Substitutions in an antibody Fv against an IrrE N-terminal-like domain-containing protein

The target, an IrrE N-terminal-like domain-containing protein (possibly just one domain): MDELITYLINWGFDHGFGVTFTDQLPTSLAGFSSQKDKAVWINTSWRNKPEYGFVVAHEMGHLIGGDEGINRYSSPSLSIKNEYAANVYGVKLIKNYASRQDIEINNRTAFCQTFGIPLVLADLI

The starting Fv: VH: QVQLVQSGAEVKKPGASVKVSCKAFGYNFLDSYAHWVRQAPGQGLEWVGWILLFLNLTNYAQKFQGRVTMTRDTSISTAYMELSRLRSDDTAVYYCARLSDVGRNFNIWGQGTMVTVSS VL: DIQMTQSPSSVSASVGDRVTIACRASESISSSLNWYQQRPGKAPQLLIYAASTLQSGVPSRFSGSGSGTDFTLTINSLQPEDFATYYCQQGGGRNITFGGGTKLEIK

Predicted complex (target, then binder):
Amino acid sequence: MDELITYLINWGFDHGFGVTFTDQLPTSLAGFSSQKDKAVWINTSWRNKPEYGFVVAHEMGHLIGGDEGINRYSSPSLSIKNEYAANVYGVKLIKNYASRQDIEINNRTAFCQTFGIPLVLADLI
Amino acid sequence: QVQLVQSGAEVKKPGASVKVSCKAFGYNFLDSYAHWVRQAPGQGLEWVGWILLFLNLTNYAQKFQGRVTMTRDTSISTAYMELSRLRSDDTAVYYCARLSDVGRNFNIWGQGTMVTVSS
Amino acid sequence: DIQMTQSPSSVSASVGDRVTIACRASESISSSLNWYQQRPGKAPQLLIYAASTLQSGVPSRFSGSGSGTDFTLTINSLQPEDFATYYCQQGGGRNITFGGGTKLEIK
């Protein structure tokens, strides 16, 4: 987990994006992205800490996709187009990290659990 | 007032280690990256690395890999940089700096800690 | 790593002069370029971020310009308190790098 989040932070730097942390969000909100600030904000008080890596990757999906305004995340959505696209991109980033570490995908559920990806997204593996 | 206050000057012999502290005031320390930057006498600024305090994640410049360790103590709002196997060309002022929340710049600096390495 | 080339390494100028300092990145950093002033014996202080945005409290005689690889810092009416060393710093890559510095000496 720690190596994944470090990879994503540095991936962000290389693409002109920051990853910032705050304690000033409701506990139900994992984070958000801001095109204006070129940054992802992560809630330090969020209840589902094992998924921080996926939250970062998902929000990077919004920034790469050019999604305007403030894009909030509290849980994955399969029906909202911008959120689904961000889920797809987020999973792609994590799969790229896994490939760089020579980690094989032998079980989709285990992969999601290892990298903090919500199980509802297992079909994207 | 937002500020960073560093530990005092150190004199060390080659081969020793030094640990510099950086205590934060006036902001939520956990929400920040602390960066370390050094400056040899009469020379320019050289980035050493960063620590993300909330998750205790680190990233070091290649030159310092294997010799530098950055840690923190969240209970006293303090970041640390330890440099081992010191040599004379490690003589420098070591600064801690806070990365701005937006715009990848250093808007707050500690006062600096002089580390002198001499036999 | 992104290399930063700063020129000149030093300049002598008189009060009231216009001084220009250049900084070149080895690859495009868009507008992720910051400028610092460092007085002798003091920590650096942020002057300009995002290539052209003045930090709060910085006099308007300072200005920054450029994007991509070529950037400039300009002081339009040099004052005695502007005697210092100036550094550029890139934030466009994962590893931070600084320019070599420009020492500004007042005649």
């Amino acid at each position: 987990m720690d190596e994944l989040i470090t990879y994503l932070i540095n991936w962000g730097f290389d693409h002109g994006f920051g990853v910032t942390f705050t304690d000033q969000l409701p506990t139900s909100l994992a984070g958000f992205s801001s095109q204006k600030d070129k940054a992802v904000w992560i809630n330090t008080s969020w209840r589902n800490k094992p998924e921080y890596g996926f939250v970062v990757a998902h929000e990077m999906g919004h920034l790469i996709g050019g999604d305007e305004g403030i894009n909030r995340y509290s849980s994955p959505s399969l029906s909202i187009k911008n959120e689904y696209a961000a889920n797809v991109y987020g999973v792609k980033l994590i799969k790229n990290y896994a490939s760089r570490q020579d980690i094989e995908i032998n079980n989709r559920t285990a992969f999601c659990q290892t990298f903090g990806i919500p199980l509802v997204l297992a079909d994207l593996i | 007032q937002v500020q960073l206050v560093q530990s005092g000057a150190e004199v060390k012999k080659p081969g020793a280690s030094v640990k510099v502290s950086c205590k934060a005031f006036g902001y939520n320390f956990l929400d920040s990256y602390a960066h370390w930057v050094r400056q040899a006498p009469g020379q320019g600024l050289e980035w050493v690395g960063w620590i993300l305090l909330f998750l205790n994640l680190t990233n070091y410049a290649q030159k310092f890999q294997g010799r530098v360790t950055m840690t923190r103590d969240t209970s006293i709002s303090t970041a640390y940089m330890e440099l081992s196997r010191l040599r004379s060309d490690d003589t420098a002022v070591y600064y801690c700096a806070r990365l701005s929340d937006v715009g990848r710049n250093f808007n707050i600096w500690g006062q600096g800690t002089m580390v002198t390495v001499s036999s | 790593d992104i290399q930063m080339t700063q020129s000149p390494s030093s300049v002598s100028a008189s009060v009231g002069d216009r001084v220009t300092i250049a900084c070149r990145a080895s690859e495009s950093i868009s507008s992720s370029l910051n400028w610092y002033q460092q007085r002798p014996g003091k920590a650096p202080q942020l002057l300009i971020y995002a290539a052209s945005t003045l930090q709060s409290g910085v006099p308007s005689r300072f200005s920054g310009s450029g994007s991509g690889t070529d950037f400039t810092l300009t002081i339009n009416s040099l004052q005695p308190e502007d005697f210092a060393t100036y550094y550029c710093q890139q934030g466009g890559g994962r590893n931070i790098t600084f320019g070599g510095g420009t020492k500004l000496e007042i005649k």

The site covered a target helix carrying Asp2, Ile5, Ile9, Asn10, Phe13 and Asp14, plus the following loop and strand out to Asp23. Heavy CDR2 lay across the helix and target Phe21, heavy CDR1 met the strand, and the two CDR3 loops reached the end of the helix. Binder residues are marked heavy or light, and all others belong to the target. Numbering is sequential along each chain.

All structures and binding effects described here were computed, not measured.

Heavy L57R, the first candidate, sharply lowered predicted affinity. Heavy Leu57, in CDR2, had rested against target Asp2 and Ile5. An arginine might have paired with the aspartate, but the variant could not be placed reliably on the target. Losing the hydrophobic contact with Ile5 was one plausible cause, and leucine stayed.

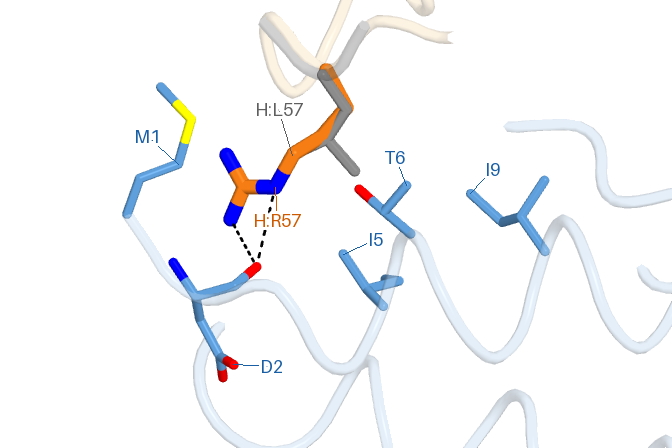
Heavy L57R near target Asp2, Ile5 and Ile9, with the old side chain gray, the new one orange and target residues blue. Throughout, dashed lines are the polar contacts of just the one model drawn; the text goes by what most predictions agree on, which may be fewer bonds.

As a result of heavy V102R, much of the predicted affinity was lost. Heavy Val102, in CDR3, had only grazed target Asp37 and Trp41, and the arginine variant gave no dependable binding geometry. Such light contacts did not explain so large a drop. Valine was retained.

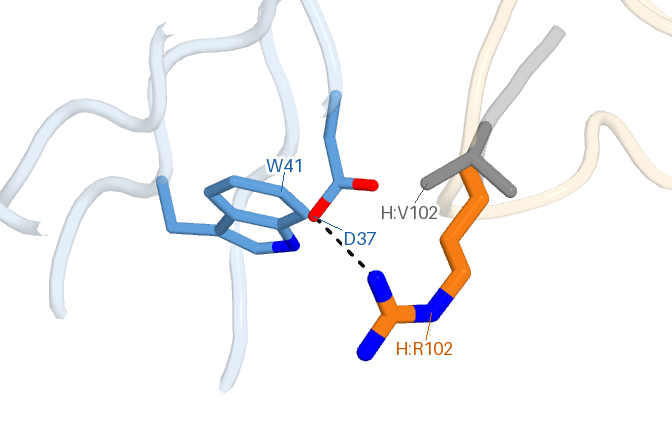
Heavy V102R beside target Asp37 and Trp41.

Next to the working design, still the starting Fv, heavy D101E + heavy R104D was predicted to bind far worse. In CDR3, heavy Asp101 had brushed target Thr20 and Trp41, while heavy Arg104 lay against Phe13. The pair lengthened one acidic side chain and added another beside an aromatic ring. The modelled complex was too uncertain to interpret, so neither substitution could be blamed alone, and both were dropped.

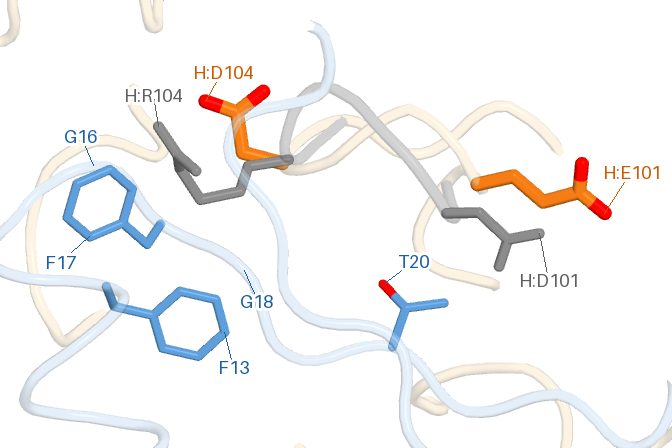
Heavy D101E + heavy R104D, overlaid on the earlier pose, with target Phe13, Gly16 and Thr20.

Heavy F54R raised predicted affinity. Heavy Phe54, in CDR2, had contacted target Phe21, Thr44 and Tyr52. Arginine gave up Tyr52, kept the other two and formed a salt bridge with Asp23. Its long aliphatic stem probably preserved enough packing while its tip answered the target's negative charge. Nearby, heavy Asp31 gained a hydrogen bond to Thr22 and heavy Asn28 lost one to Asp23. This became the working design.

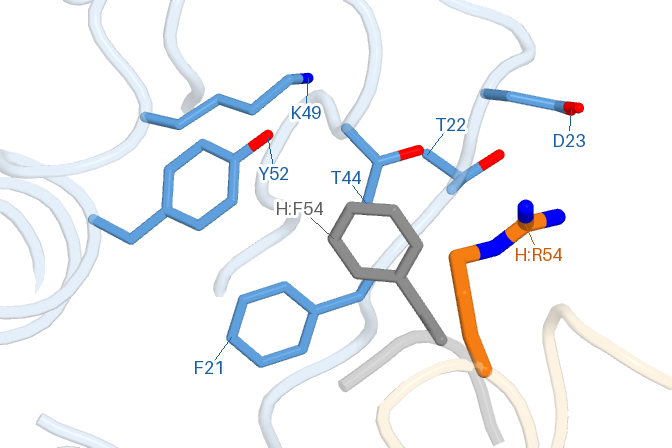
Heavy F54R among target Phe21, Asp23, Thr44 and Tyr52.

With heavy R104L, a great deal of predicted affinity was gained. Heavy Arg104 had leaned on target Phe13 and hydrogen-bonded to its backbone. Leucine sat against both Phe13 and Gly16, and light Gly93 now made a backbone-to-backbone hydrogen bond with Phe13. A compact nonpolar side chain apparently suited this spot and may have freed the target backbone for the light chain. The substitution was carried forward.

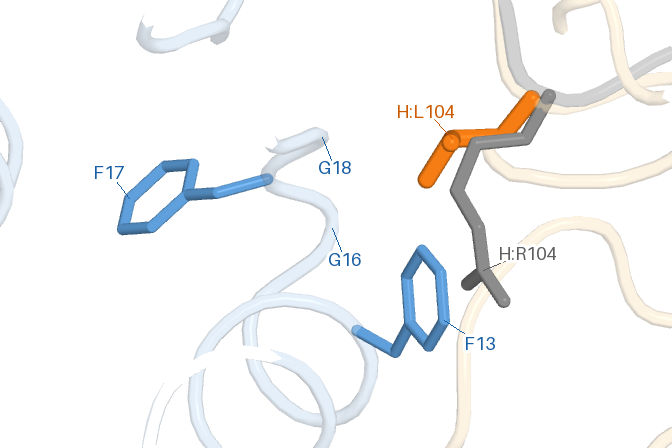
Heavy R104L with target Phe13, Gly16, Phe17 and Gly18.

Compared with that working design, light G93L was predicted to bind far worse. Leucine in light CDR3 touched target Phe13, but the glycine's backbone hydrogen bond disappeared, as did the one from the backbone of neighboring light Arg94 to Asp14. The branched side chain probably displaced the loop, at a cost its packing could not repay. Glycine stayed.

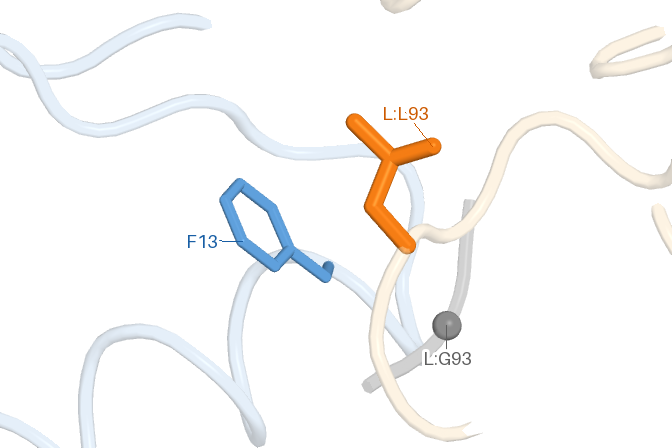
Light G93L at target Phe13, with the earlier binder overlaid on the new pose.

Light G93S left predicted affinity about unchanged. Serine preserved the backbone hydrogen bond with target Phe13, suggesting that a small side chain fitted without disturbing the loop. Heavy Leu55 picked up contact with Ile5, and heavy Val102 with Asp37, but these brought no clear benefit and the candidate was not adopted.

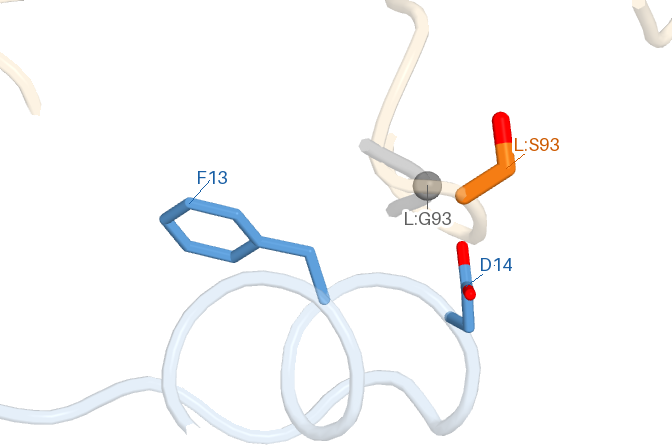
Light G93S beside target Phe13 and Asp14.

With heavy A34I + light G93S, predicted affinity was neither clearly gained nor lost. Heavy position 34, in CDR1, made no consistent target contact as either alanine or isoleucine, and light Ser93 again held the bond to Phe13. Heavy Val102 settled against Asp37 and heavy Leu104 reached Phe17, without evident effect. The working design stood.

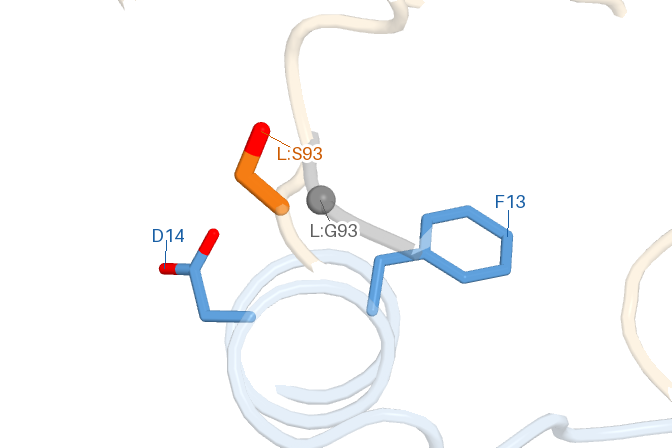
Light G93S, from the paired candidate, with target Phe13 and Asp14.

Against the working design, light S32W + light I96F was predicted to bind better. Neither original residue had engaged the target consistently. Light Trp32, in CDR1, now reached Gly16 and Lys38, light Phe96, in CDR3, joined the side chains around Phe13, and heavy Val102 gained contact with Asp37. The larger aromatic groups likely bridged gaps that the smaller residues had left, though their separate shares were unknown. Both were kept.

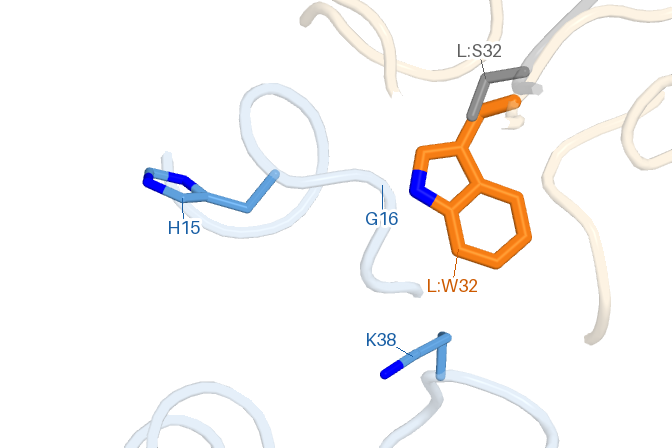
Light S32W near target His15, Gly16 and Lys38.

Heavy L104E + light G93K lowered predicted affinity by a wide margin. Heavy Glu104 still touched target Phe13 but traded contact with Gly16 for a hydrogen bond to the Gly18 backbone. Light Lys93 kept the bond to Phe13, lay against Asp14 and hydrogen-bonded to its backbone. Stripping water from charged groups near Phe13 may have cost more than the new bonds returned, but the two effects could not be separated. Neither substitution was kept.

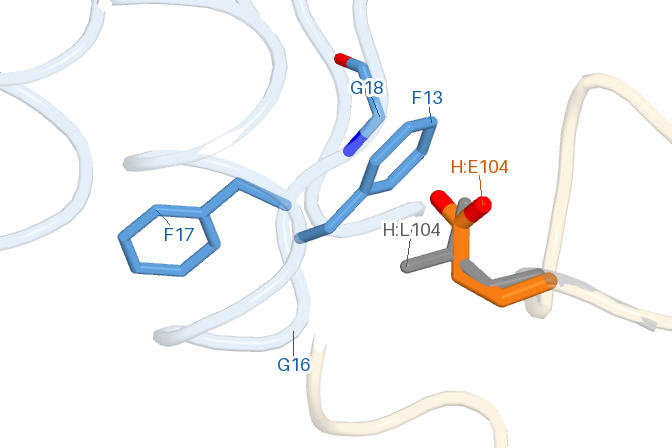
Heavy L104E with target Phe13, Gly16 and Gly18.

As a result of heavy N59T + heavy V102K, predicted affinity hardly moved. Threonine in heavy CDR2 maintained the asparagine's hydrogen bond to target Asn10, and heavy Trp50 also bonded to that residue. Lysine lost the valine's contacts with Asp37 and Trp41 and found no lasting partner. The substitutions may each have been neutral or may have offset one another, and the working design was unchanged.

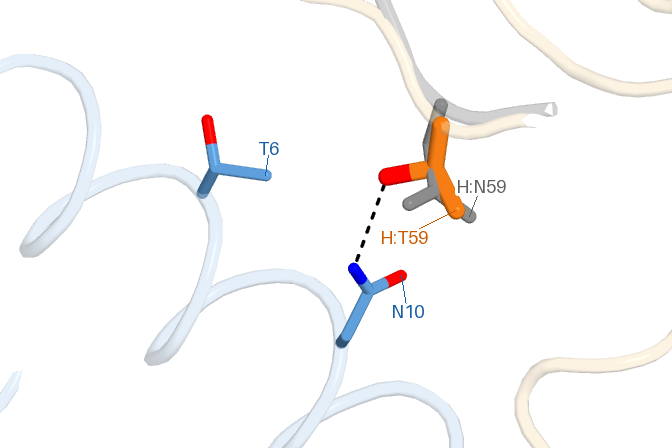
Heavy N59T near target Thr6 and Asn10.

Next to the working design, the reversion heavy L104R was predicted to bind worse. Arginine contacted target Phe13, Gly16 and Phe17 and hydrogen-bonded to the Gly16 backbone, but light Gly93 lost its bond to Phe13. That mirrored the earlier swap and suggested that arginine here interfered with the light chain's hold on the helix. Leucine stayed.

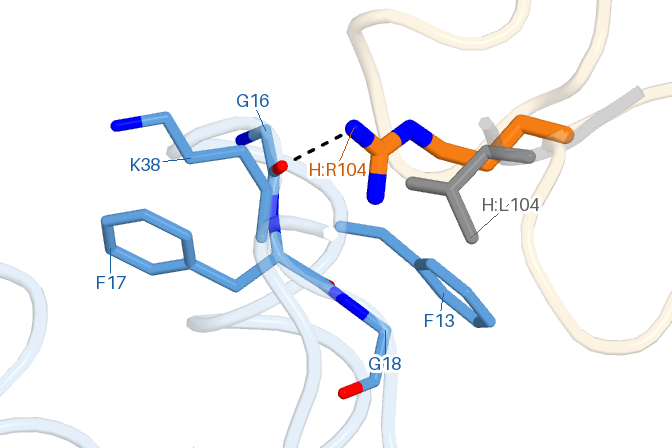
Heavy L104R with target Phe13, Gly16, Phe17 and Lys38.

Light R94E cut predicted affinity severely. Light Arg94, in CDR3, had lain along target Asn10 and Asp14, holding the latter through both a salt bridge and a backbone hydrogen bond. Glutamate merely skimmed Asn10, presumably because Asp14 now repelled it. New contacts from heavy Trp50 to Thr6 and Asn10 did not compensate, so arginine was retained.

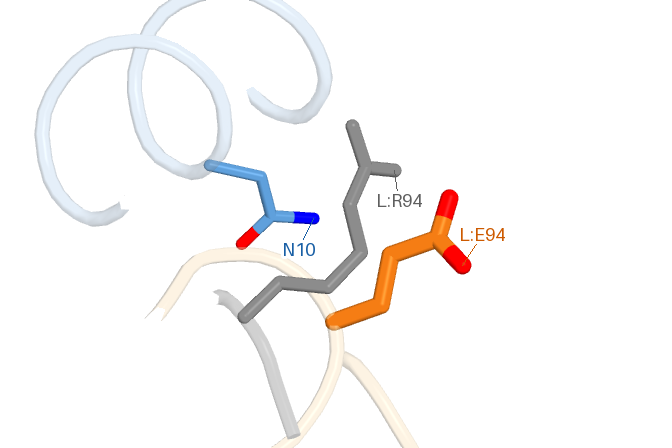
Light R94E near target Asn10, with the earlier binder overlaid on the new pose.

With light F96M, predicted affinity was lost. Both side chains touched target Phe13, so the contacts alone did not account for the difference. A rigid aromatic ring may have fitted against Phe13 better than flexible methionine did. Phenylalanine stayed.

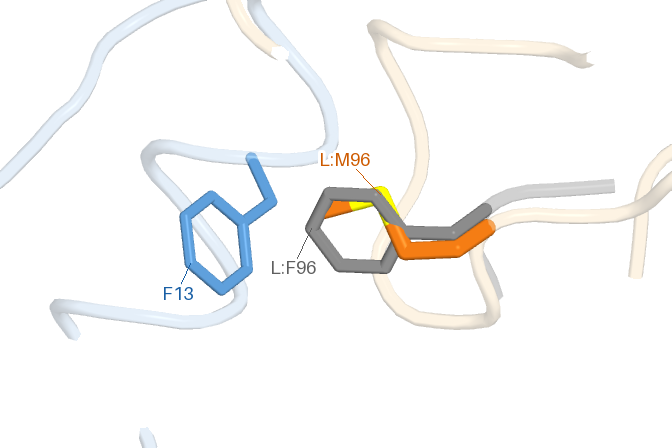
Light F96M beside target Phe13.

Relative to the working design, heavy D31N was predicted to bind worse. Heavy Asp31, in CDR1, had touched and hydrogen-bonded to target Thr22 while sitting near the like charge of Asp23. Asparagine kept the Thr22 contacts and added a hydrogen bond to Asp23, and heavy Asp101 gained contact with Thr20. However, heavy Arg54 lost a hydrogen bond to the Phe21 backbone. The aspartate may have helped position that arginine, and it was retained.

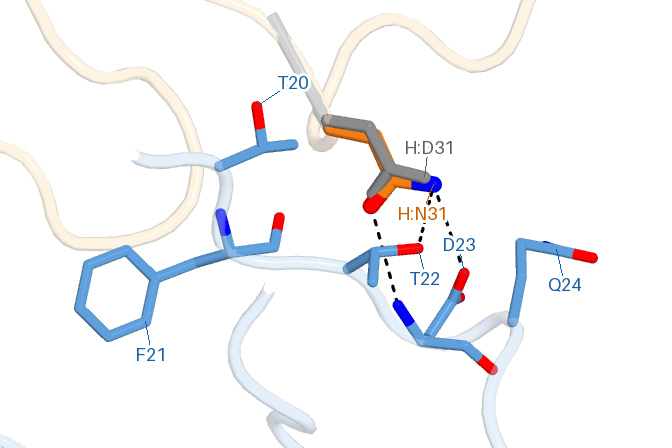
Heavy D31N along target Phe21, Thr22 and Asp23.

Heavy Y33I lowered predicted affinity. Heavy Tyr33, in CDR1, had spanned target Ile9, Phe13 and Val19 and hydrogen-bonded to the Val19 backbone. Isoleucine, shorter and without a hydroxyl, made only glancing contact with Phe13 and Val19. That loss apparently outweighed new contacts from heavy Trp50 to Thr6 and Asn10 and from heavy Leu52 to Ile9. Tyrosine stayed.

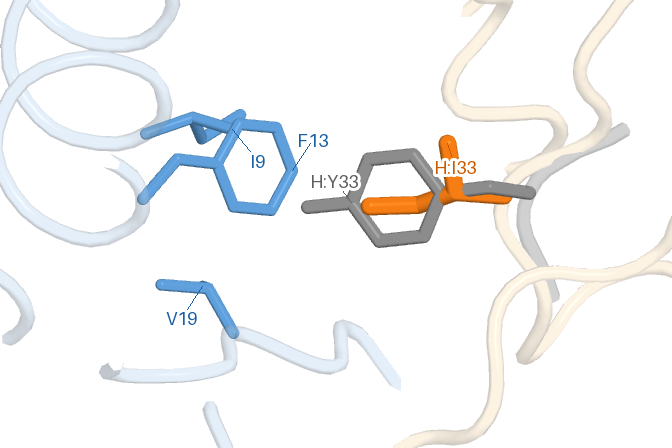
Heavy Y33I with target Ile9, Phe13 and Val19.

The highest-ranked design in the series carried heavy F54R + heavy R104L + light S32W + light I96F. It was predicted to bind far better than the starting Fv, and its interface was modelled with confidence.

Its sequence: VH: QVQLVQSGAEVKKPGASVKVSCKAFGYNFLDSYAHWVRQAPGQGLEWVGWILLRLNLTNYAQKFQGRVTMTRDTSISTAYMELSRLRSDDTAVYYCARLSDVGLNFNIWGQGTMVTVSS VL: DIQMTQSPSSVSASVGDRVTIACRASESISSWLNWYQQRPGKAPQLLIYAASTLQSGVPSRFSGSGSGTDFTLTINSLQPEDFATYYCQQGGGRNFTFGGGTKLEIK

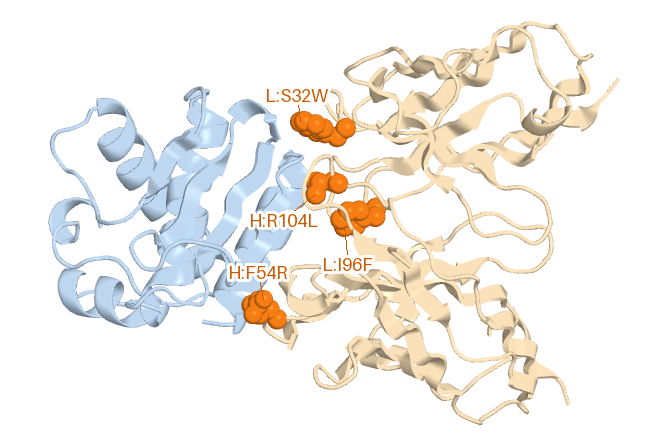
The whole final complex, with the target pale blue, the binder pale orange and side chains that differ from the start as orange spheres.

Overall, the predictions favored surrounding target Phe13 with aromatic and aliphatic side chains: heavy Tyr33, Trp50, Leu99 and Leu104, and light Phe96, with light Trp32 covering nearby Gly16 and Lys38. Hydrophobicity alone seemed insufficient, since tyrosine outranked isoleucine at heavy 33 and phenylalanine outranked methionine at light 96. Leucines at heavy 52 and 55 covered Phe21, and another at heavy 57 met Asp2 and Ile5.

Positive charge was favored where it paired with a target aspartate, as heavy Arg54 did with Asp23 and light Arg94 with Asp14. The predictions also favored glycine or serine at light 93 to preserve the loop's backbone hydrogen bonds, and aspartate at heavy 31 despite its acidic neighbor. They argued against arginine at heavy 57 or 102, leucine at light 93 and glutamate at light 94. Charge at heavy 104 also looked best avoided, although the acidic residues there were tried only alongside other substitutions.